# Fitting an antibody to a NIPSNAP domain

A glutamate sits in a surface loop of the target, a NIPSNAP domain-containing protein, within reach of both chains of an antibody Fv. Every structure and outcome here comes from prediction, with nothing measured.

Target: MRPPHRLSRGILVDAISQLRMYTIQEGKMAEWLDGWTRGVLPLRRKFGFRIDGAWIVPDGNRFIWILSYDGPDGFEARDAAYYDSPDRKSMTPDPGPLIEKSENWFVTAAIKNPRVE

Starting design: VH: QVQLQQSGPRLVRPSQTLSLTCAISGDSVSNTRSTWSWIRQSPSRGLEWLGRTFYNRKWINDYAVSVKSRITVNPDTSRNQFTLQLNSVTPEDTALYYCARKYSVEVGGTGEKEYYWGQGTLVTVSS VL: QSALTQPASVSGSPGQSITISCTGTSSNIGLYKYVNWYQQHPDKAPKVLLYENSKRPSGVSSRFSGSKSGNTASLTISGLQAEDQADYHCSSYTINSTLVFGGGTKLTVL

Predicted structure:
């Protein structure tokens, strides 16, 4: 799938959205939720990402979230900058070892304005 | 096929350190699909999980609250083994000690898991 | 005292179905924590019978099944056989990322 591109000044470009599904290490979900909420979430926002939602999958030890980015450098470049940042590298708890498996997909909206609230 | 061979002393005096070794064949201690644990069993307390070690981007250790101040579980990649160190033992640490492996056939999700427990080592703590 | 409560003993006759319960709290057996079940014959190491609430490892009979509802997990043994006489344990993680075991249930086959 191609990312959307900037059309012109003054027109909003479509955000690039990525769904991430993590299988969390057995026994680590509470630590993951605390660390994600206090560390990952605010740092992602500082880097210009929008968090479209986050969910726990019952009976799967899984965490699903969707993040979006519409900046001029593109999702992949900004994502790399996030992981290269000192704040991410020093994050406590370190999110990486809490994740057993990560599965990611770029996604596009299937419907327009799914919620008006 | 994975085998776990336990070794270590069967008698330890109070206040000393209990040290046990679990040697691994058929897998690597650093295999990211494997988790390595110590469990003990006694008539008075039943089964007690003591802790685990595993490699995921770095070595991770988790320890039971009841022993957290006294326990260390160390992987040794060069000898392909992992050890239990329990400091300042008392007679209440007398138990049958097991090492164990949990293996994920496929990382994460709904993949199959395989489990193997060592043969057990009875350790008596007495003067 | 165990954080997970199991009956001390259960009994049944060959061919019957029996259920062993394992009850905890929302902080250990709740929504997203896995329960494992173990079978232990005398003088043997425990053997994992079920993992992740209800999944069977290779080689475990389909007579063993598991379920979880709220803070209670259940092991059901159908078609009870003499060799099923053993101790049965459950385990779950706590909110503190530690594993805890139930006190065990002695199953007698009459």
């Amino acid at each position: 799938m191609r990312p959307p591109h900037r059309l012109s000044r003054g027109i909003l470009v479509d955000a690039i959205s990525q769904l991430r599904m993590y299988t969390i290490q057995e026994g680590k979900m509470a630590e993951w939720l605390d660390g994600w909420t206090r560390g990952v979430l605010p740092l992602r926002r500082k880097f210009g990402f929008r968090i479209d939602g986050a969910w726990i999958v019952p009976d799967g030890n899984r965490f699903i979230w969707i993040l979006s980015y519409d900046g001029p450098d593109g999702f992949e470049a900004r994502d790399a900058a996030y992981y290269d940042s000192p704040d991410r590298k020093s994050m406590t708890p370190d999110p990486g070892p809490l994740i057993e498996k990560s599965e990611n997909w770029f996604v596009t909206a299937a419907i327009k304005n799914p919620r008006v609230e | 096929q994975v085998q776990l061979q336990q070794s270590g002393p069967r008698l330890v005096r109070p206040s000393q350190t209990l040290s046990l070794t679990c040697a691994i064949s058929g897998d690597s201690v650093s295999n990211t699909r494997s988790t390595w644990s110590w469990i003990r069993q006694s008539p008075s307390r039943g089964l007690e999980w003591l802790g685990r070690t595993f490699y995921n981007r770095k070595w991770i250790n988790d320890y039971a609250v009841s022993v957290k101040s006294r326990i260390t579980v160390n992987p040794d990649t060069s000898r392909n083994q992992f050890t239990l160190q329990l400091n300042s033992v008392t007679p209440e640490d007398t138990a049958l000690y097991y090492c164990a492996r949990k293996y994920s056939v496929e990382v994460g999700g709904t993949g199959e898991k395989e489990y193997y427990w060592g043969q057990g080592t009875l350790v008596t703590v007495s003067s | 005292q165990s954080a997970l409560t199991q009956p001390a003993s259960v009994s049944g006759s060959p061919g019957q179905s029996i259920t062993i319960s394992c009850t905890g709290t929302s902080s250990n057996i709740g929504l997203y924590k896995y329960v494992n079940w173990y079978q232990q014959h005398p003088d043997k190491a425990p053997k994992v019978l079920l993992y992740e609430n209800s999944k069977r490892p290779s080689g475990v009979s389909s007579r063993f099944s598991g379920s979880k509802s709220g803070n209670t997990a259940s092991l059901t043994i159908s078609g009870l056989q003499a060799e099923d006489q053993a101790d049965y344990h459950c385990s779950s993680y706590t909110i503190n990322s530690t594993l805890v075991f139930g006190g065990g249930t002695k199953l007698t086959v009459l």

Binder residues carry H: (heavy) or L: (light), and target residues have no prefix. Numbering runs sequentially along each chain.

Initially, that glutamate, Glu26, pairs with H:Lys102 and lies against L:Tyr34 and L:Tyr93. CDR-H2 covers Gln25 and Pro97, while CDR-H3 runs along Glu100 and Lys101. Each step is compared with the parent sequence, the best design so far.

## 1. What does H:I60L/H:K102H do?

It scores far below the parent sequence and is dropped. Originally, H:Ile60 in CDR-H2 rests on Pro97 and H:Lys102 in CDR-H3 forms a salt bridge with Glu26. The variant cannot be placed reliably, and neither change can be blamed alone.

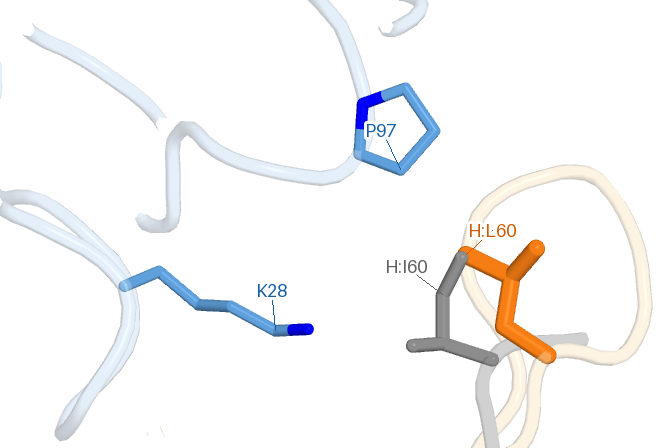
H:I60L overlaid on the parent's pose near Lys28 and Pro97, with the old side chain gray, the new one orange and target residues blue. In every panel, a dashed line is a polar contact in that particular model; the discussion ignores those that don't recur across predictions.

## 2. How does L:Y93W fare in CDR-L3?

It is a far better predicted binder and becomes the parent sequence. Tryptophan covers Glu26 and Gly27 as tyrosine does, and adds a hydrogen bond to Glu26. L:Tyr34 also gains hydrogen bonds to the Pro58 and Asn61 backbones. The broader ring, with its NH donor, probably fits this loop more closely.

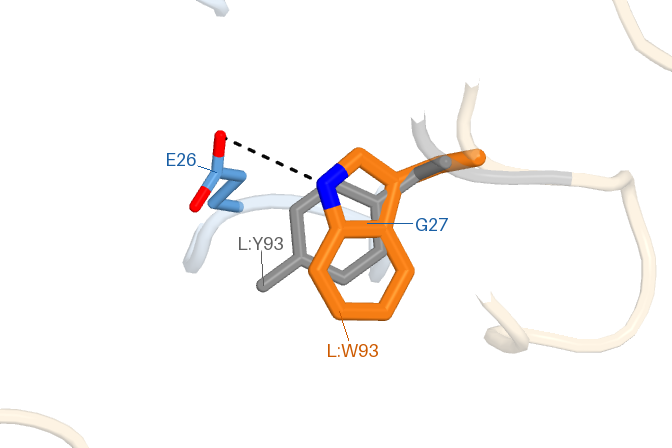
L:Y93W beside Glu26 and Gly27.

## 3. What follows from H:G108Y in CDR-H3?

The variant scores about level, so the parent sequence stays. Glycine grazes Thr23 and Lys101, while tyrosine finds no lasting partner. The H:Lys102 bridge to Glu26 and the H:Val107 contact with Lys101 disappear, suggesting that neither is essential.

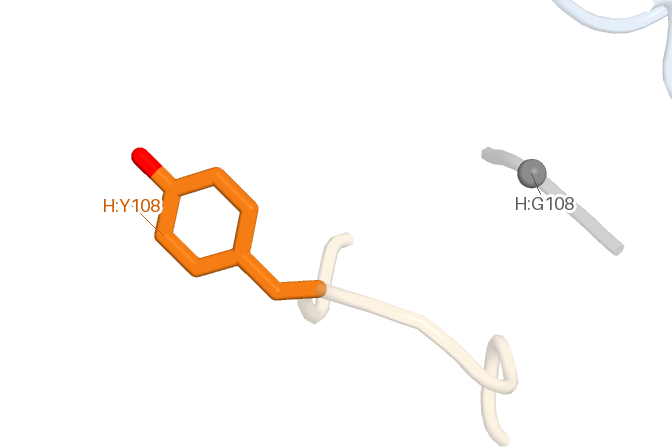
H:G108Y with the parent overlaid on the new pose and no target residue close enough to draw.

## 4. How does L:W93Q compare?

This is a far poorer predicted binder, so tryptophan stays. The ring lies against Glu26 and Gly27, whereas the glutamine variant has no dependable pose. Glutamine can also donate hydrogen bonds, so the missing ring surface is a likely cause.

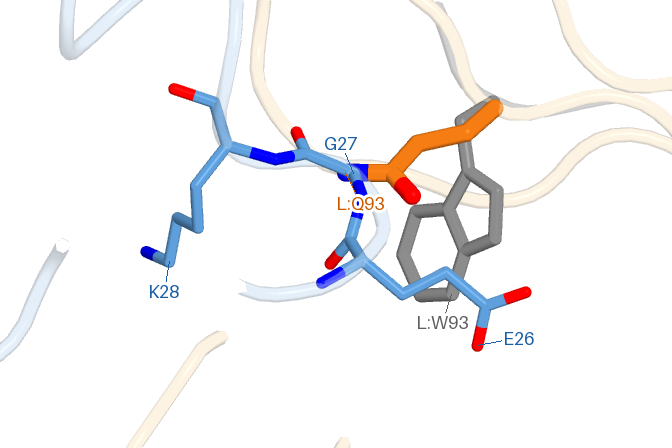
L:W93Q overlaid on the parent's pose near Glu26, Gly27 and Lys28.

## 5. What happens with H:N56H in CDR-H2?

It scores far below the parent sequence and is set aside. H:Asn56 sits against Pro97 and hydrogen-bonds to the Pro97 and Ile99 backbones. With histidine the placement becomes uncertain, perhaps because a ring cannot reproduce the small amide's geometry.

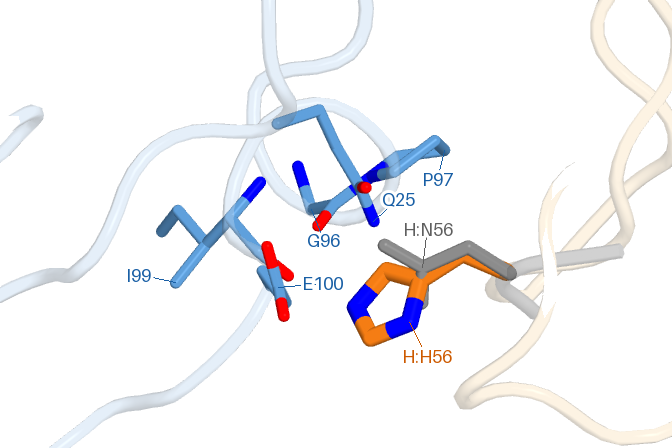
H:N56H near Pro97 and Ile99.

## 6. What does H:N56F do at the same position?

The result is a far poorer predicted binder, and asparagine remains. Phenylalanine meets Gln25 and Glu100 but cannot make asparagine's hydrogen bonds. Despite some gains elsewhere, H:Lys58 loses its bridge to Asp94, H:Ile60 leaves Pro97, and H:Ser104 loses its bond to Glu100. Both replacements point to a need for a compact polar side chain.

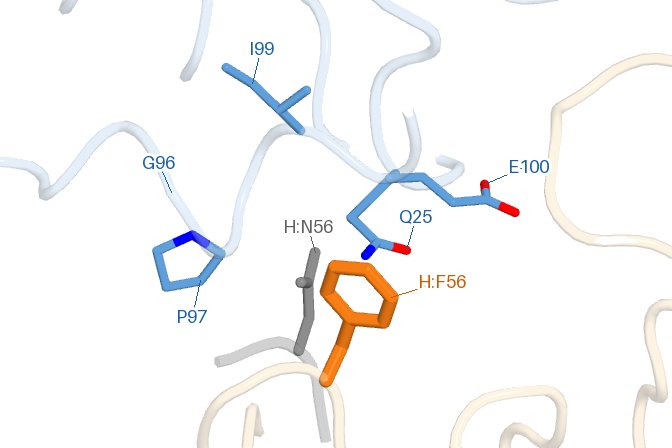
H:N56F among Gln25, Pro97, Ile99 and Glu100.

## 7. Where does H:G108Q rank?

It roughly ties with the parent sequence and is not kept. Glutamine gives up glycine's faint touch on Thr23 and Lys101 without settling on the target. H:Lys113 gains a bridge to Glu100, while H:Val107 leaves Lys101. Neither side chain tried here appears to add anything.

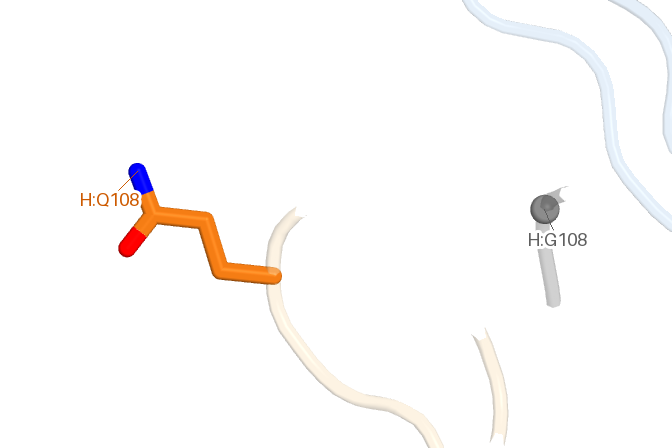
H:G108Q with the parent overlaid on the new pose and no target residue within drawing range.

## 8. What comes of H:G109P next door?

Predicted binding is about unchanged, and glycine stays. H:Gly109 skims Thr23, Gly60 and Arg62, while proline makes a backbone hydrogen bond to Arg62. An added bond does not always lift a design.

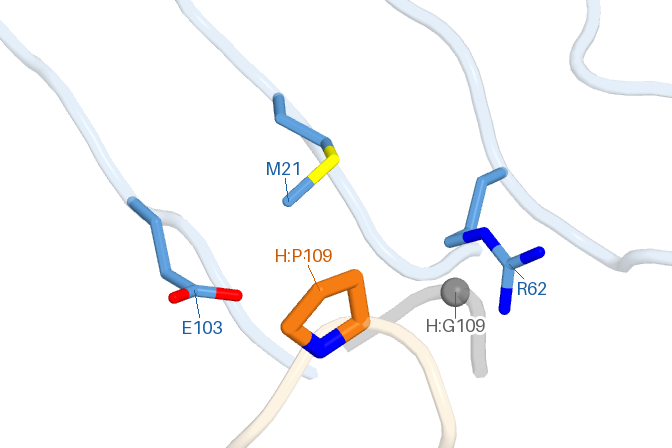
H:G109P near Met21, Arg62 and Glu103, with the parent overlaid on the new pose.

## 9. How does CDR-H2 respond to H:F54R?

The variant scores far below the parent sequence and is discarded. H:Phe54 presses against Gln25, and with arginine no trustworthy pose emerges. A flexible, charged side chain is probably a poor substitute for that flat surface.

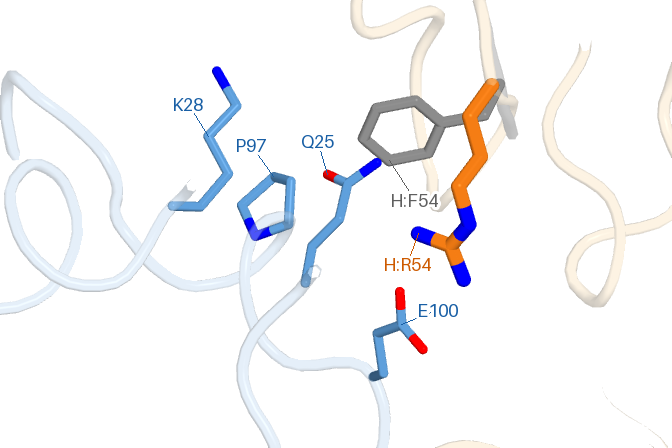
H:F54R near Gln25, Lys28, Pro97 and Glu100.

## 10. What does H:G111L do in CDR-H3?

It gives a better predicted binder, the new parent sequence. Glycine has no stable contact, whereas leucine nestles against Thr23, Glu100 and Lys101, plausibly using their nonpolar portions.

Around it, H:Arg33 gains a hydrogen bond to the Glu100 backbone, H:Lys102 switches its bridge from Glu26 to Glu100, and H:Glu106 replaces H:Val107 against Lys101. These shifts may contribute too.

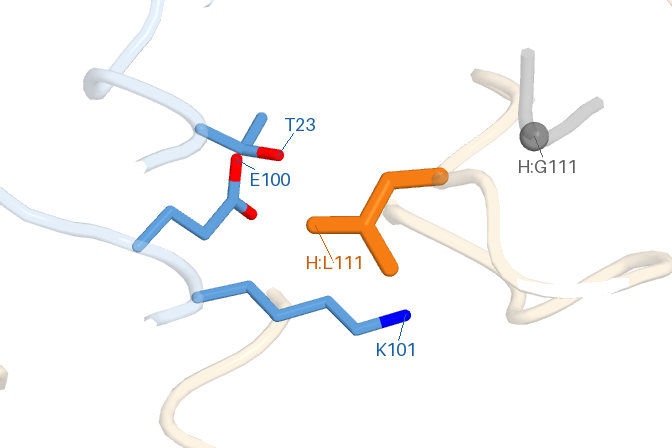
H:G111L beside Thr23, Glu100 and Lys101.

## 11. How does L:Y32L fare in CDR-L1?

It scores about the same, and the parent sequence stands. Tyrosine spreads over the nonpolar patch of Met29, Ala30, Leu33 and Ile56, while leucine only just reaches Leu33. The contacts do not explain why this loss costs so little.

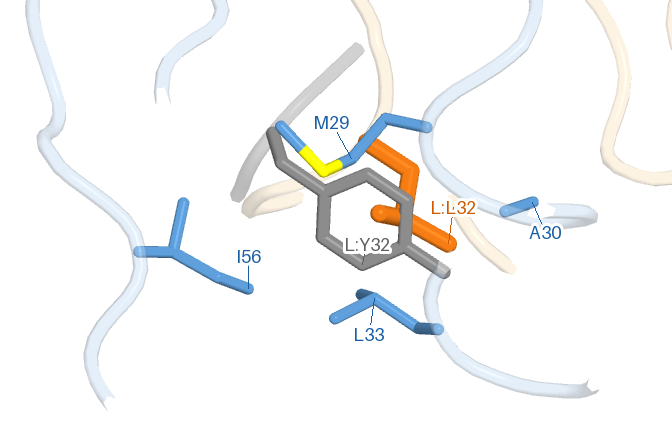
L:Y32L near Met29, Ala30, Leu33 and Ile56.

## 12. What is the effect of L:I95S in CDR-L3?

The variant is on a par with the parent sequence and is not adopted. Isoleucine leans on Ala30, which serine merely brushes. This small hydrophobic contact seems dispensable.

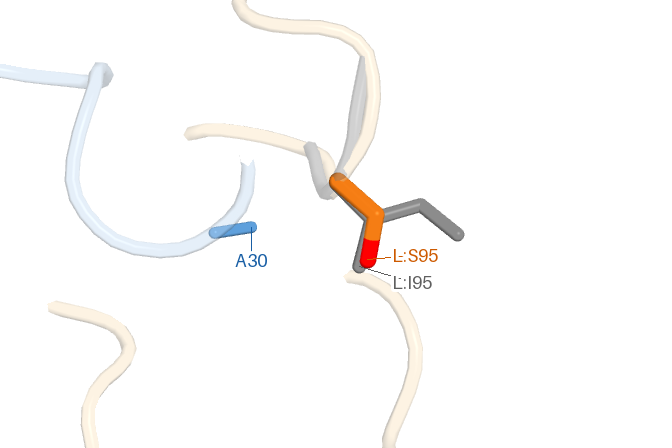
L:I95S beside Ala30.

## 13. Where does H:E106Y leave the design?

It is a far poorer predicted binder, so CDR-H3 keeps its glutamate. Both side chains lie against Lys101, but only glutamate forms a salt bridge with it. H:Arg33 also loses its bond to the Glu100 backbone. Charge pairing probably matters more here than bulk.

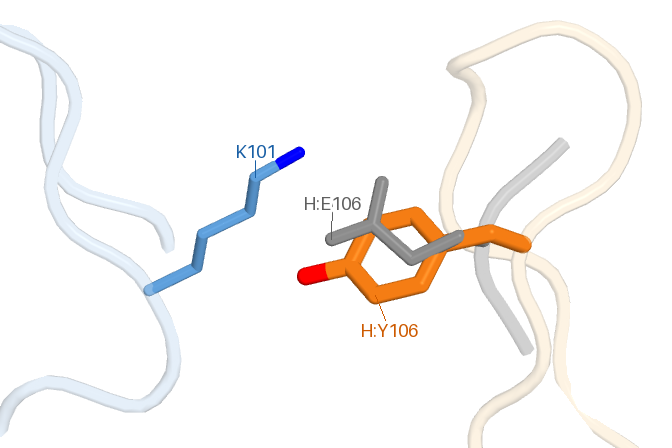
H:E106Y beside Lys101.

## 14. What happens with L:K33S/L:N36F in CDR-L1?

The pair scores above the parent sequence and is carried forward. L:Lys33 hardly reaches Ala30, whereas serine hydrogen-bonds to the Pro58 backbone and, through its own backbone, to Asn61. At L:36, phenylalanine turns asparagine's glancing contact with Glu26 into close packing.

Between them, L:Tyr34 leaves Pro58 and Asn61 to rest on Gly27 and bond to the Met29 backbone. The loop may fit better overall, but neither change can be credited separately.

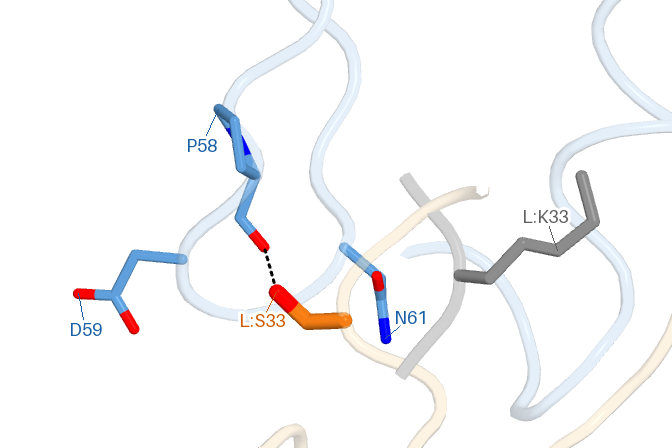
L:K33S near Pro58, Asp59 and Asn61, with the parent overlaid on the new pose.

## 15. How does L:W93T compare?

It falls far below the parent sequence and is rejected. Tryptophan covers Glu26 and Gly27, while threonine only grazes Gly27. L:Tyr34 regains Asn61, but L:Tyr32 loses Met29 and Ala30, and L:Ser33 loses its bond to Pro58. Tyrosine, glutamine and threonine all trail tryptophan, suggesting that its large ring helps seat the light chain.

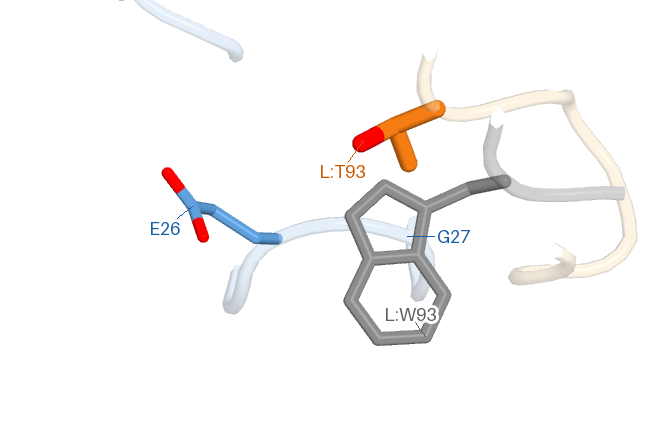
L:W93T beside Glu26 and Gly27.

## What this target wants from a binder

The best design comes from step 14. It carries H:G111L/L:K33S/L:N36F/L:Y93W and is a far better predicted binder than the start, with a confidently modelled interface.

Final design: VH: QVQLQQSGPRLVRPSQTLSLTCAISGDSVSNTRSTWSWIRQSPSRGLEWLGRTFYNRKWINDYAVSVKSRITVNPDTSRNQFTLQLNSVTPEDTALYYCARKYSVEVGGTLEKEYYWGQGTLVTVSS VL: QSALTQPASVSGSPGQSITISCTGTSSNIGLYSYVFWYQQHPDKAPKVLLYENSKRPSGVSSRFSGSKSGNTASLTISGLQAEDQADYHCSSWTINSTLVFGGGTKLTVL

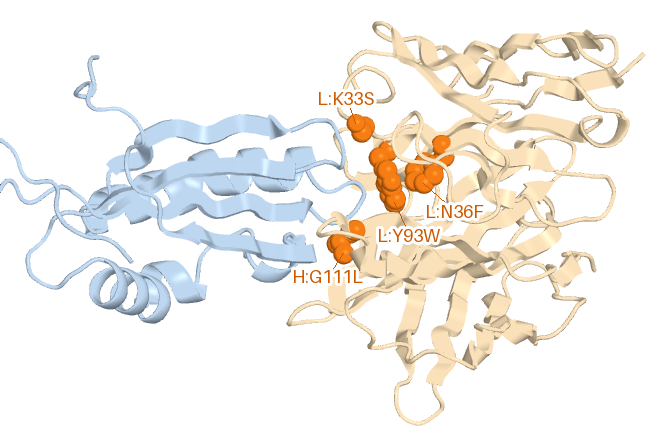
The final complex, with the target pale blue, the binder pale orange and side chains that differ from the start as orange spheres.

Along Gln25, Glu26 and Gly27, the predictions favor aromatic surfaces: phenylalanine at H:54 and tryptophan at L:93. They also favor serine at L:33 and phenylalanine at L:36, though only the pair is tested.

From Pro97 to Lys101, they favor a compact asparagine at H:56 for backbone hydrogen bonds, a hydrophobic leucine at H:111, and a negatively charged glutamate at H:106 facing Lys101.

The predictions argue against smaller residues at L:93, rings at H:56, arginine at H:54, tyrosine at H:106 and the H:I60L/H:K102H combination. The changes tried at H:108, H:109, L:32 and L:95 make little predicted difference, so those positions appear to leave the most freedom.